# Designing an antibody Fv against ribosomal protein uL29

A surface that mixes positive charge with exposed hydrocarbon poses an awkward chemical problem. Charged groups prefer to stay in water, whereas nonpolar groups gain from being covered, and a binder has to accommodate both. The largely helical site considered here, on large ribosomal subunit protein uL29 from Alphaproteobacteria, is such a surface.

Target sequence: MKVEELKDKNIEQLESSFKELKKEAFNLRFQKANGQLENTSRVKIVRRSVARVMTLIKQKSEKVVER

Starting Fv: VH: QVQLVQSGAEVKKPGASVKVSCKASGYNFLDYAMQWVRQAPGQGLEWMGEIYPYFNYKEYTENFKDRVTMTRDTSTSTVYMELSSLRSEDTAVYYCARAPATDSDDLFSGVWGQGTLVTVSS VL: DIQMTQSPSSLSASVGDRVTITCGASENIDDDLNWYQQKPGKAPKLLIYGADNLEDGVPSRFSGSGSGTDFTLTISSLQPEDFATYYCQNNLYTPYTFGQGTKVEIK

Co-folded model of the target and the binder:
Amino acid sequence: MKVEELKDKNIEQLESSFKELKKEAFNLRFQKANGQLENTSRVKIVRRSVARVMTLIKQKSEKVVER
Amino acid sequence: QVQLVQSGAEVKKPGASVKVSCKASGYNFLDYAMQWVRQAPGQGLEWMGEIYPYFNYKEYTENFKDRVTMTRDTSTSTVYMELSSLRSEDTAVYYCARAPATDSDDLFSGVWGQGTLVTVSS
Amino acid sequence: DIQMTQSPSSLSASVGDRVTITCGASENIDDDLNWYQQKPGKAPKLLIYGADNLEDGVPSRFSGSGSGTDFTLTISSLQPEDFATYYCQNNLYTPYTFGQGTKVEIK
Repeated sequence: MKVEELKDKNIEQLESSFKELKKEAFNLRFQKANGQLENTSRVKIVRRSVARVMTLIKQKSEKVVER
Repeated sequence: QVQLVQSGAEVKKPGASVKVSCKASGYNFLDYAMQWVRQAPGQGLEWMGEIYPYFNYKEYTENFKDRVTMTRDTSTSTVYMELSSLRSEDTAVYYCARAPATDSDDLFSGVWGQGTLVTVSS
Repeated sequence: DIQMTQSPSSLSASVGDRVTITCGASENIDDDLNWYQQKPGKAPKLLIYGADNLEDGVPSRFSGSGSGTDFTLTISSLQPEDFATYYCQNNLYTPYTFGQGTKVEIK
């Protein structure tokens, strides 16, 4: 999942994205343990995407409170 | 200022459980994961797992998954770590730590609680 | 799990010495490695994140380098307050394992 695609999501969609990212992180750890991991940079992207999701939820939540 | 304040020291018998609290202040604790790390006397650091308070999502290491439960209370900005079926080798200082940021904009990276000594003895 | 191996386990040094501590990862962790300092009775303190980024408020005599599996923490001129135990930590893959520690003692 690309970082640019995350910024247009609403909070519910971002919460779903978190779940998908954690599922992907688990699959990457499994692939690594089996010697099948071909794209090691994807692990870093997934971790950073989780952080980005949390930041975006914060920003969108703060925008709602400003009302 | 960002602060993590943990509950006081505990003495437990083998087979008991312990629940250590970690209260966050000075930031929105929903914005970061909280990690738990322990250190047995004279030993190194052992990462136990983490909780994402916003999602109530937990991840534990294989060594602890059957005995540890992490929870949070959003109204008090507090996370908890409960370790069950205690043994003497669980005697350690238990730390909560806010997860490091992914980039340089996060001035709160590396914030640790003061530690909670849990002593397991008969 | 990724094994983190520090070398040496301990060292004795004098104020003013250049100190080098190494950390080896059992697998490639890119540059996702942290260094911590811990003094007796205190929580660990983050020094370096992402292998070579100095945490705010940490003196510039501390520096980090490396990527992949081989990492180094350097203290360019050891000060009295630097006598402590130093830990590296894998920050790429869970569990985020620590090295066994390197104790820096006064000679």

All structures here are computed, and every effect on binding is a judgment drawn from a modelled interface, with nothing measured. Numbering is sequential along each chain and follows no antibody scheme. Binder residues are marked VH or VL, and unmarked residues belong to the target. Each step is made on, and compared with, the baseline, meaning the best design so far.

At the outset, aromatic residues of CDR-H2 cover the region around Phe18, VH Asp31 pairs with Lys58, and acidic residues of CDR-L1 face Lys32, Lys44 and Arg47.

## Step 1: Proline at VH 101, glutamate at VH 106 and VL 32

With proline in place of VH Ala101 and glutamate in place of both VH Asp106 and VL Asp32, the Fv is a better predicted binder. Neither CDR-H3 position touches the target steadily, before or after. In CDR-L1, the aspartate forms salt bridges with Lys44 and Arg47. The longer glutamate lies against both and pairs with Arg47 and Arg48, while VH Thr102 also comes to meet Arg47.

Extra reach into this basic cluster is a plausible benefit, but the credit cannot be divided among simultaneous replacements. All three enter the baseline.

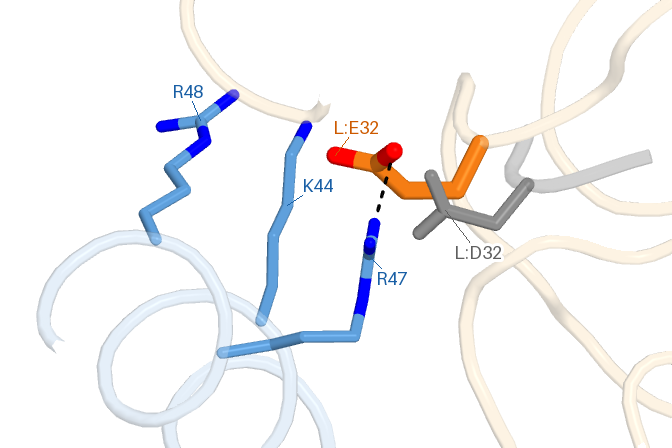
Glutamate (orange) in place of VL Asp32 (gray), with target residues Lys44, Arg47 and Arg48 in blue. Throughout, dashed lines are the polar contacts of just the one model drawn; the text follows the consensus of the predictions, so the two can differ.

## Step 2: Proline at VH 33

Proline in place of VH Ala33, in CDR-H1, outperforms the baseline in silico and is carried forward. The alanine only grazes Met54, and the proline makes no lasting contact, but the pose shifts. VH Tyr54, VH Thr102 and VH Asp103 gather around Met54. Meanwhile VH Tyr52 leaves Val50 and Met54, and VH Asp31 stops resting against Lys58. Proline restricts the backbone, so it may act indirectly, by changing how the loops are presented.

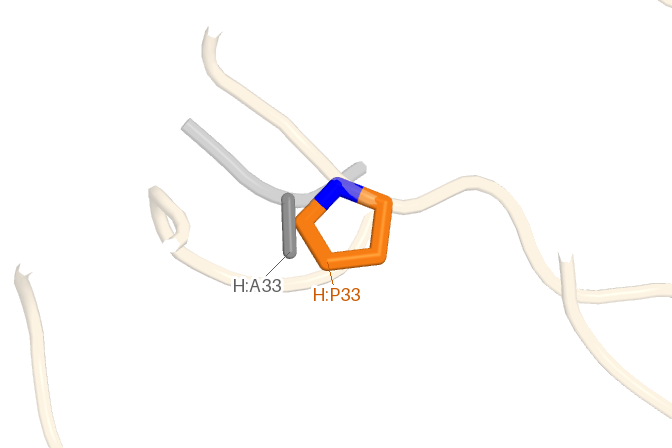
Proline in place of VH Ala33, with no target residue near enough to draw.

## Step 3: Proline at VH 57

Proline in place of VH Tyr57, in CDR-H2, is a far poorer predicted binder and is discarded. The tyrosine lies against Phe18 and Lys22, whereas proline reaches only Phe18. Its neighbors suffer too: VH Tyr52 loses its hydrogen bond and packing with Lys22, and VH Tyr54 its hydrogen bond with Glu15. A new salt bridge from VH Glu59 to Lys22 and renewed packing of VH Asp31 against Lys58 do not compensate. These losses suggest that proline disturbs the loop as a whole.

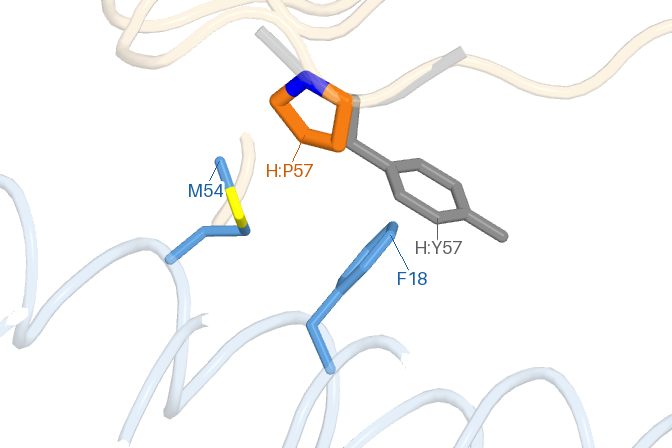
Proline in place of VH Tyr57 near Phe18 and Met54, with the old binder laid onto the new pose.

## Step 4: Valine at VH 55, methionine at VH 102, histidine at VH 103

Valine in place of VH Phe55, methionine in place of VH Thr102 and histidine in place of VH Asp103 are together strongly disfavored by the calculation. The phenylalanine spans Glu15, Phe18, Met54 and Ile57, and the smaller valine no longer reaches Ile57. In CDR-H3, methionine keeps the threonine's contact with Met54, while histidine trades Met54 and a salt bridge with Lys58 for contact with Thr55. VH Tyr54 leaves Glu15 and Met54 and hydrogen-bonds to Ser61.

Thinner nonpolar coverage and the lost charge pair could both contribute. The baseline stands.

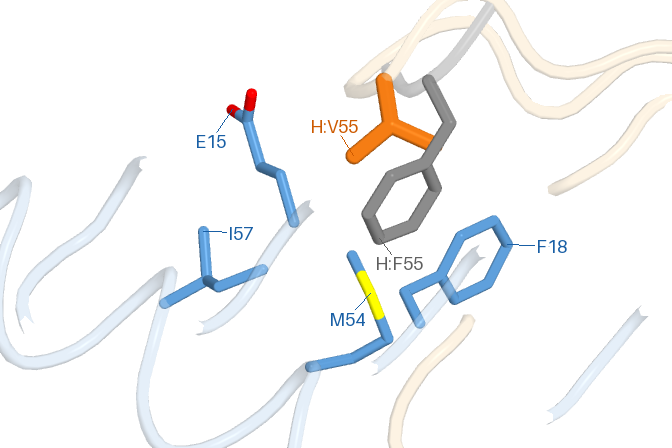
Valine in place of VH Phe55, with Glu15, Phe18, Met54 and Ile57.

## Step 5: Histidine at VH 55, leucine at VH 57, glutamate at VL 30

The combination of histidine in place of VH Phe55, leucine in place of VH Tyr57 and glutamate in place of VL Asp30 ranks far worse and is dropped. In the baseline, the two rings flank Phe18 and the aspartate pairs with Lys44. The variant cannot be placed reliably on the target, so its contacts are unknown. A polar imidazole may suit the nonpolar patch less well than a phenyl ring, but no single replacement can be blamed.

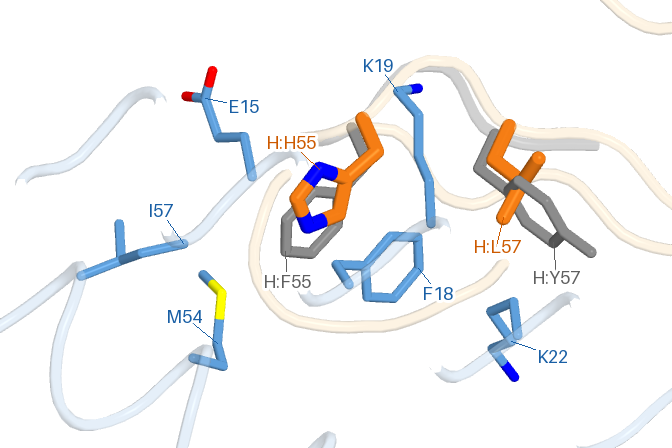
Histidine in place of VH Phe55 and leucine in place of VH Tyr57, laid onto the earlier design's pose beside Glu15, Phe18, Lys22, Met54 and Ile57.

## Step 6: Tryptophan at VH 103

Tryptophan in place of VH Asp103 underperforms in silico and is not kept. The aspartate touches Met54 and pairs with Lys58. The indole lies against Thr55 and Lys58 but offers no countercharge. VH Tyr54 also loses Met54, although VH Glu59 gains a salt bridge with Arg29. The cost may come from the missing charge, or from bulk that loosens the packing around Met54.

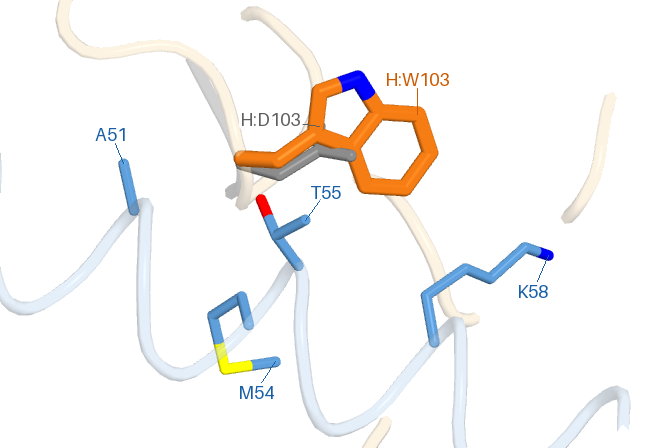
Tryptophan in place of VH Asp103, with Ala51, Met54, Thr55 and Lys58.

## Step 7: Valine at VL 27

Valine in place of VL Glu27 ranks about level with the baseline, which is retained. In this baseline the CDR-L1 glutamate has no persistent partner, and valine adds a contact with Lys32. Touching a flexible, exposed lysine probably buries too little surface to matter.

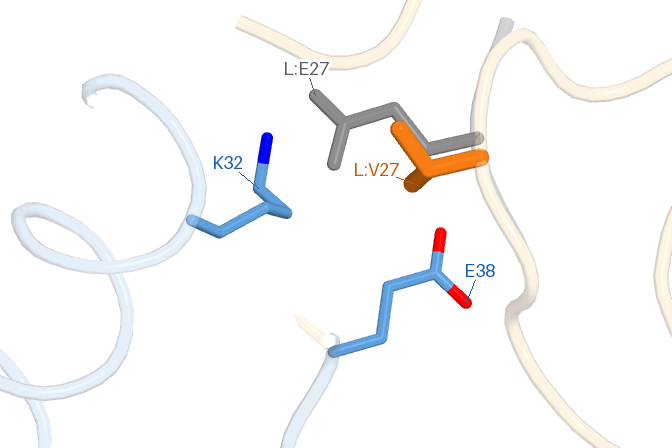
Valine in place of VL Glu27, with Lys32 and Glu38.

## Step 8: Glycine at VL 91

Glycine in place of VL Asn91, in CDR-L3, leaves predicted binding essentially unchanged and is not adopted. Both residues hydrogen-bond to Arg47 through the backbone, which likely explains why the side chain can be spared.

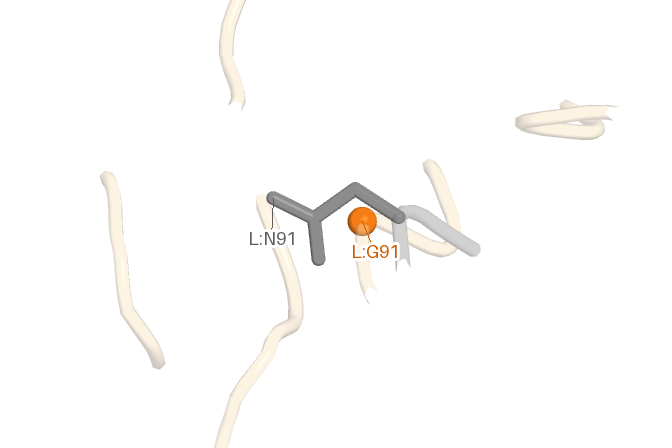
Glycine in place of VL Asn91, with no target residue close enough to show.

## Step 9: Tyrosine at VH 31

With tyrosine in place of VH Asp31, in CDR-H1, the Fv is predicted to bind more tightly, and it becomes the baseline. The aspartate's salt bridge with Lys58 gives way to a ring lying across Ile57, Lys58 and Ser61. The pose shifts again: VH Tyr52 regains Val50 and Met54, and VH Glu59 pairs with Lys22. VH Thr102 and VH Asp103 leave Met54, and the latter also loses its salt bridge with Lys58.

A lysine has a hydrocarbon stem as well as a charged tip. Covering that stem and the neighboring isoleucine, together with the repacking of CDR-H2, seems to be worth more than the exposed ion pairs given up.

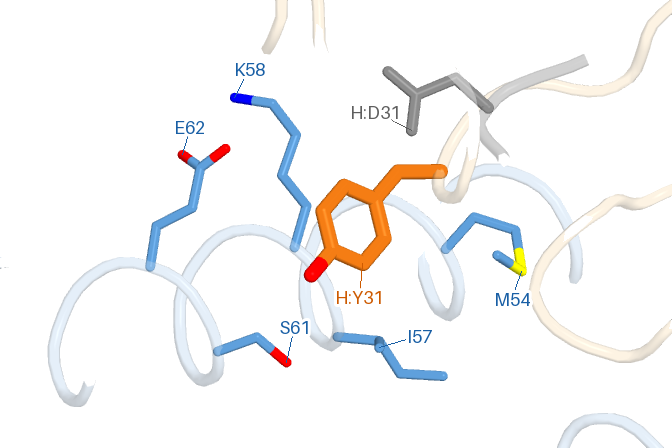
Tyrosine in place of VH Asp31, with Met54, Ile57, Lys58, Ser61 and Glu62.

## Step 10: Glutamine at VL 91

Glutamine in place of VL Asn91 is neither favored nor disfavored by the calculation, so asparagine stays. The backbone hydrogen bond to Arg47 persists, and the longer side chain also rests against that arginine. As with glycine, the main chain appears to supply what matters here.

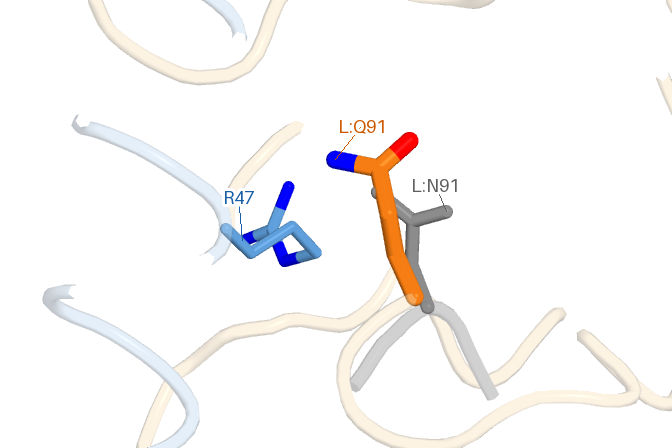
Glutamine in place of VL Asn91, beside Arg47.

## Step 11: Aspartate at VH 57

Aspartate in place of VH Tyr57 performs much like the baseline in silico and is not carried forward. It still touches Phe18 and exchanges the ring's packing against Lys22 for a salt bridge. VH Glu59 loses its own bridge to that lysine, so the charge pair has simply moved. An aromatic ring is thus dispensable in this baseline, which supports the inference that proline's cost in step 3 came from disturbing the loop.

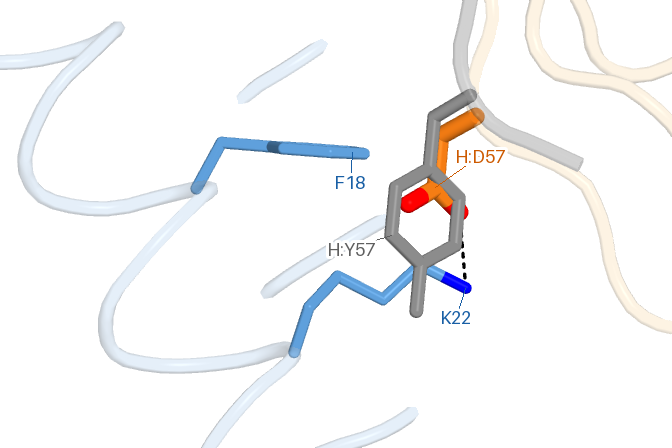
Aspartate in place of VH Tyr57, with Phe18 and Lys22.

## Step 12: Glycine at VH 31, phenylalanine at VH 52, tyrosine at VL 92

With glycine in place of VH Tyr31, phenylalanine in place of VH Tyr52 and tyrosine in place of VL Leu92, the Fv is predicted to bind more weakly. Glycine gives up Ile57 and Ser61 and scarcely reaches Lys58. Phenylalanine keeps Phe18 and Met54 but exchanges Lys22 and Val50 for Ile57. In CDR-L3, tyrosine keeps Val43, loses Thr40 and Lys44, and meets Arg47 through packing and a backbone hydrogen bond.

The pose moves, taking VH Tyr54 from Glu15 and Met54 to Ile11 and bringing VH Asn28 to Ser61 and VH Pro33 to Met54. Removing the ring introduced in step 9 is a likely cost, though its share is not isolated. The baseline is unchanged.

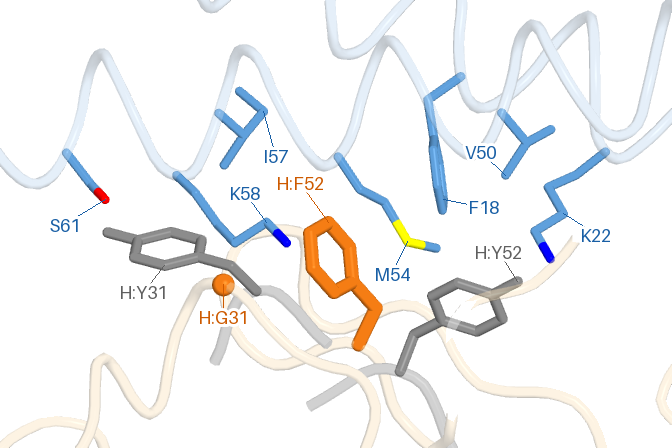
Phenylalanine in place of VH Tyr52 and glycine in place of VH Tyr31, with Phe18, Lys22, Val50, Met54, Ile57, Lys58 and Ser61.

## Step 13: Methionine at VL 93

Methionine in place of VL Tyr93 ranks about the same and is set aside. The flexible CDR-L3 side chain keeps the tyrosine's contacts with Lys32 and Val43 and extends to Leu28 and Arg29, while VL Glu27 settles against Lys32. The contacts do not explain why this wider reach brings no predicted gain.

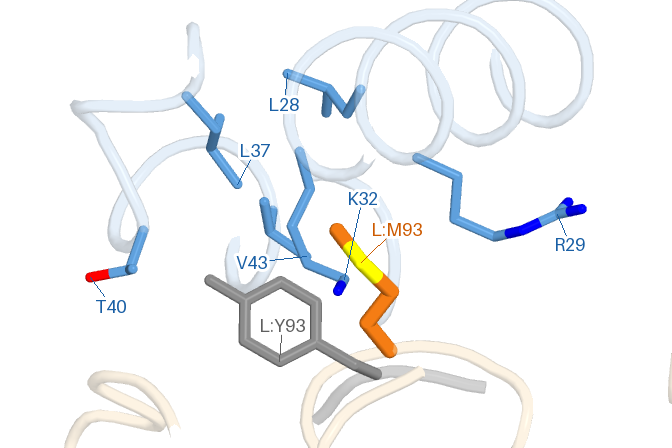
Methionine in place of VL Tyr93, with Leu28, Arg29, Lys32, Leu37, Thr40 and Val43.

## Step 14: Glutamate at VH 32

Glutamate in place of VH Tyr32, in CDR-H1, is a comparable predicted binder, and the baseline holds. The tyrosine touches Lys58, whereas the glutamate finds no steady partner despite its complementary charge. The lost contact is probably peripheral, since VH Tyr31 also covers this lysine in the baseline.

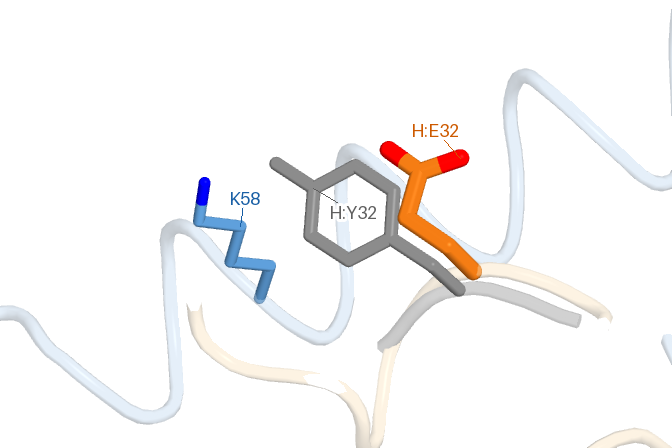
Glutamate in place of VH Tyr32, with Lys58.

## Step 15: Glutamine at VH 103

Glutamine in place of VH Asp103 makes no clear difference in the calculation and is not kept. In the present pose the aspartate lies against Arg48 and forms a salt bridge with it. Glutamine retains the packing without the charge pair, and VH Leu107 meets Thr55. The charge may be redundant because CDR-L1 also pairs with Arg48. Tryptophan was tested in an earlier pose, so the two results cannot cleanly separate size from charge.

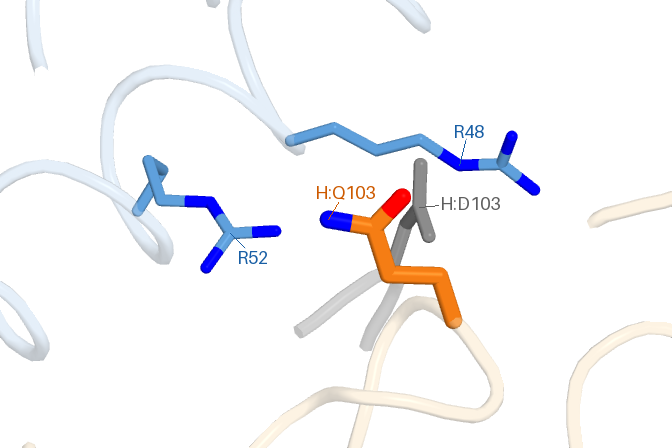
Glutamine in place of VH Asp103, with Arg48 and Arg52.

## The resulting design

The best design is the baseline from step 9. It carries tyrosine in place of VH Asp31, proline in place of VH Ala33 and VH Ala101, and glutamate in place of VH Asp106 and VL Asp32. It ranks far better than the starting Fv, and its interface is modelled with confidence.

Final Fv: VH: QVQLVQSGAEVKKPGASVKVSCKASGYNFLYYPMQWVRQAPGQGLEWMGEIYPYFNYKEYTENFKDRVTMTRDTSTSTVYMELSSLRSEDTAVYYCARAPPTDSDELFSGVWGQGTLVTVSS VL: DIQMTQSPSSLSASVGDRVTITCGASENIDDELNWYQQKPGKAPKLLIYGADNLEDGVPSRFSGSGSGTDFTLTISSLQPEDFATYYCQNNLYTPYTFGQGTKVEIK

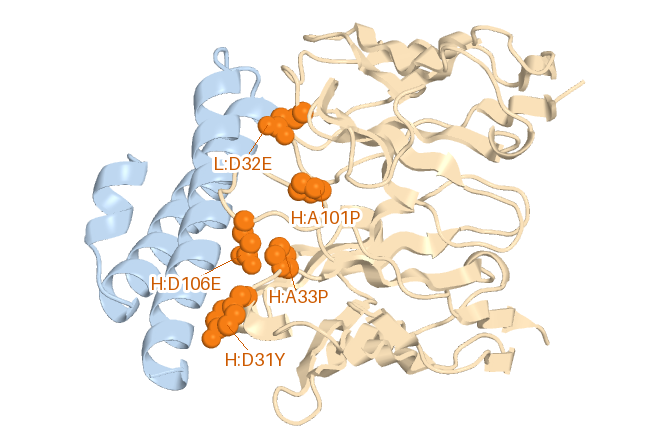
The whole final complex, with the target in pale blue, the Fv in pale orange and side chains that differ from the start as orange spheres.

## What this target wants from a binder

The predictions favor aromatic coverage of the patch formed by Phe18, Val50, Met54 and Ile57. VH Tyr52, VH Tyr54 and VH Phe55 provide it, with VH Tyr54 also hydrogen-bonding to Glu15, although none was tested alone. Tyrosine at VH 31 extends that coverage over Lys58 and Ser61, and proline at VH 33 appears to help indirectly.

Toward the basic cluster of Lys44, Arg47 and Arg48, the favored design presents carboxylates at VL 30, 31 and 32. VH Glu59 pairs with Lys22 and Arg29, VL Leu92 and VL Tyr93 cover Val43, and VL 91 binds Arg47 through its backbone.

The calculations tolerate the single replacements tried at VL 27, 91 and 93 and VH 32, as well as aspartate at VH 57 and glutamine at VH 103, but reward none of them. They argue against proline at VH 57, tryptophan at VH 103, and combinations that shrink or add polarity to VH Phe55 or strip the ring from VH 31.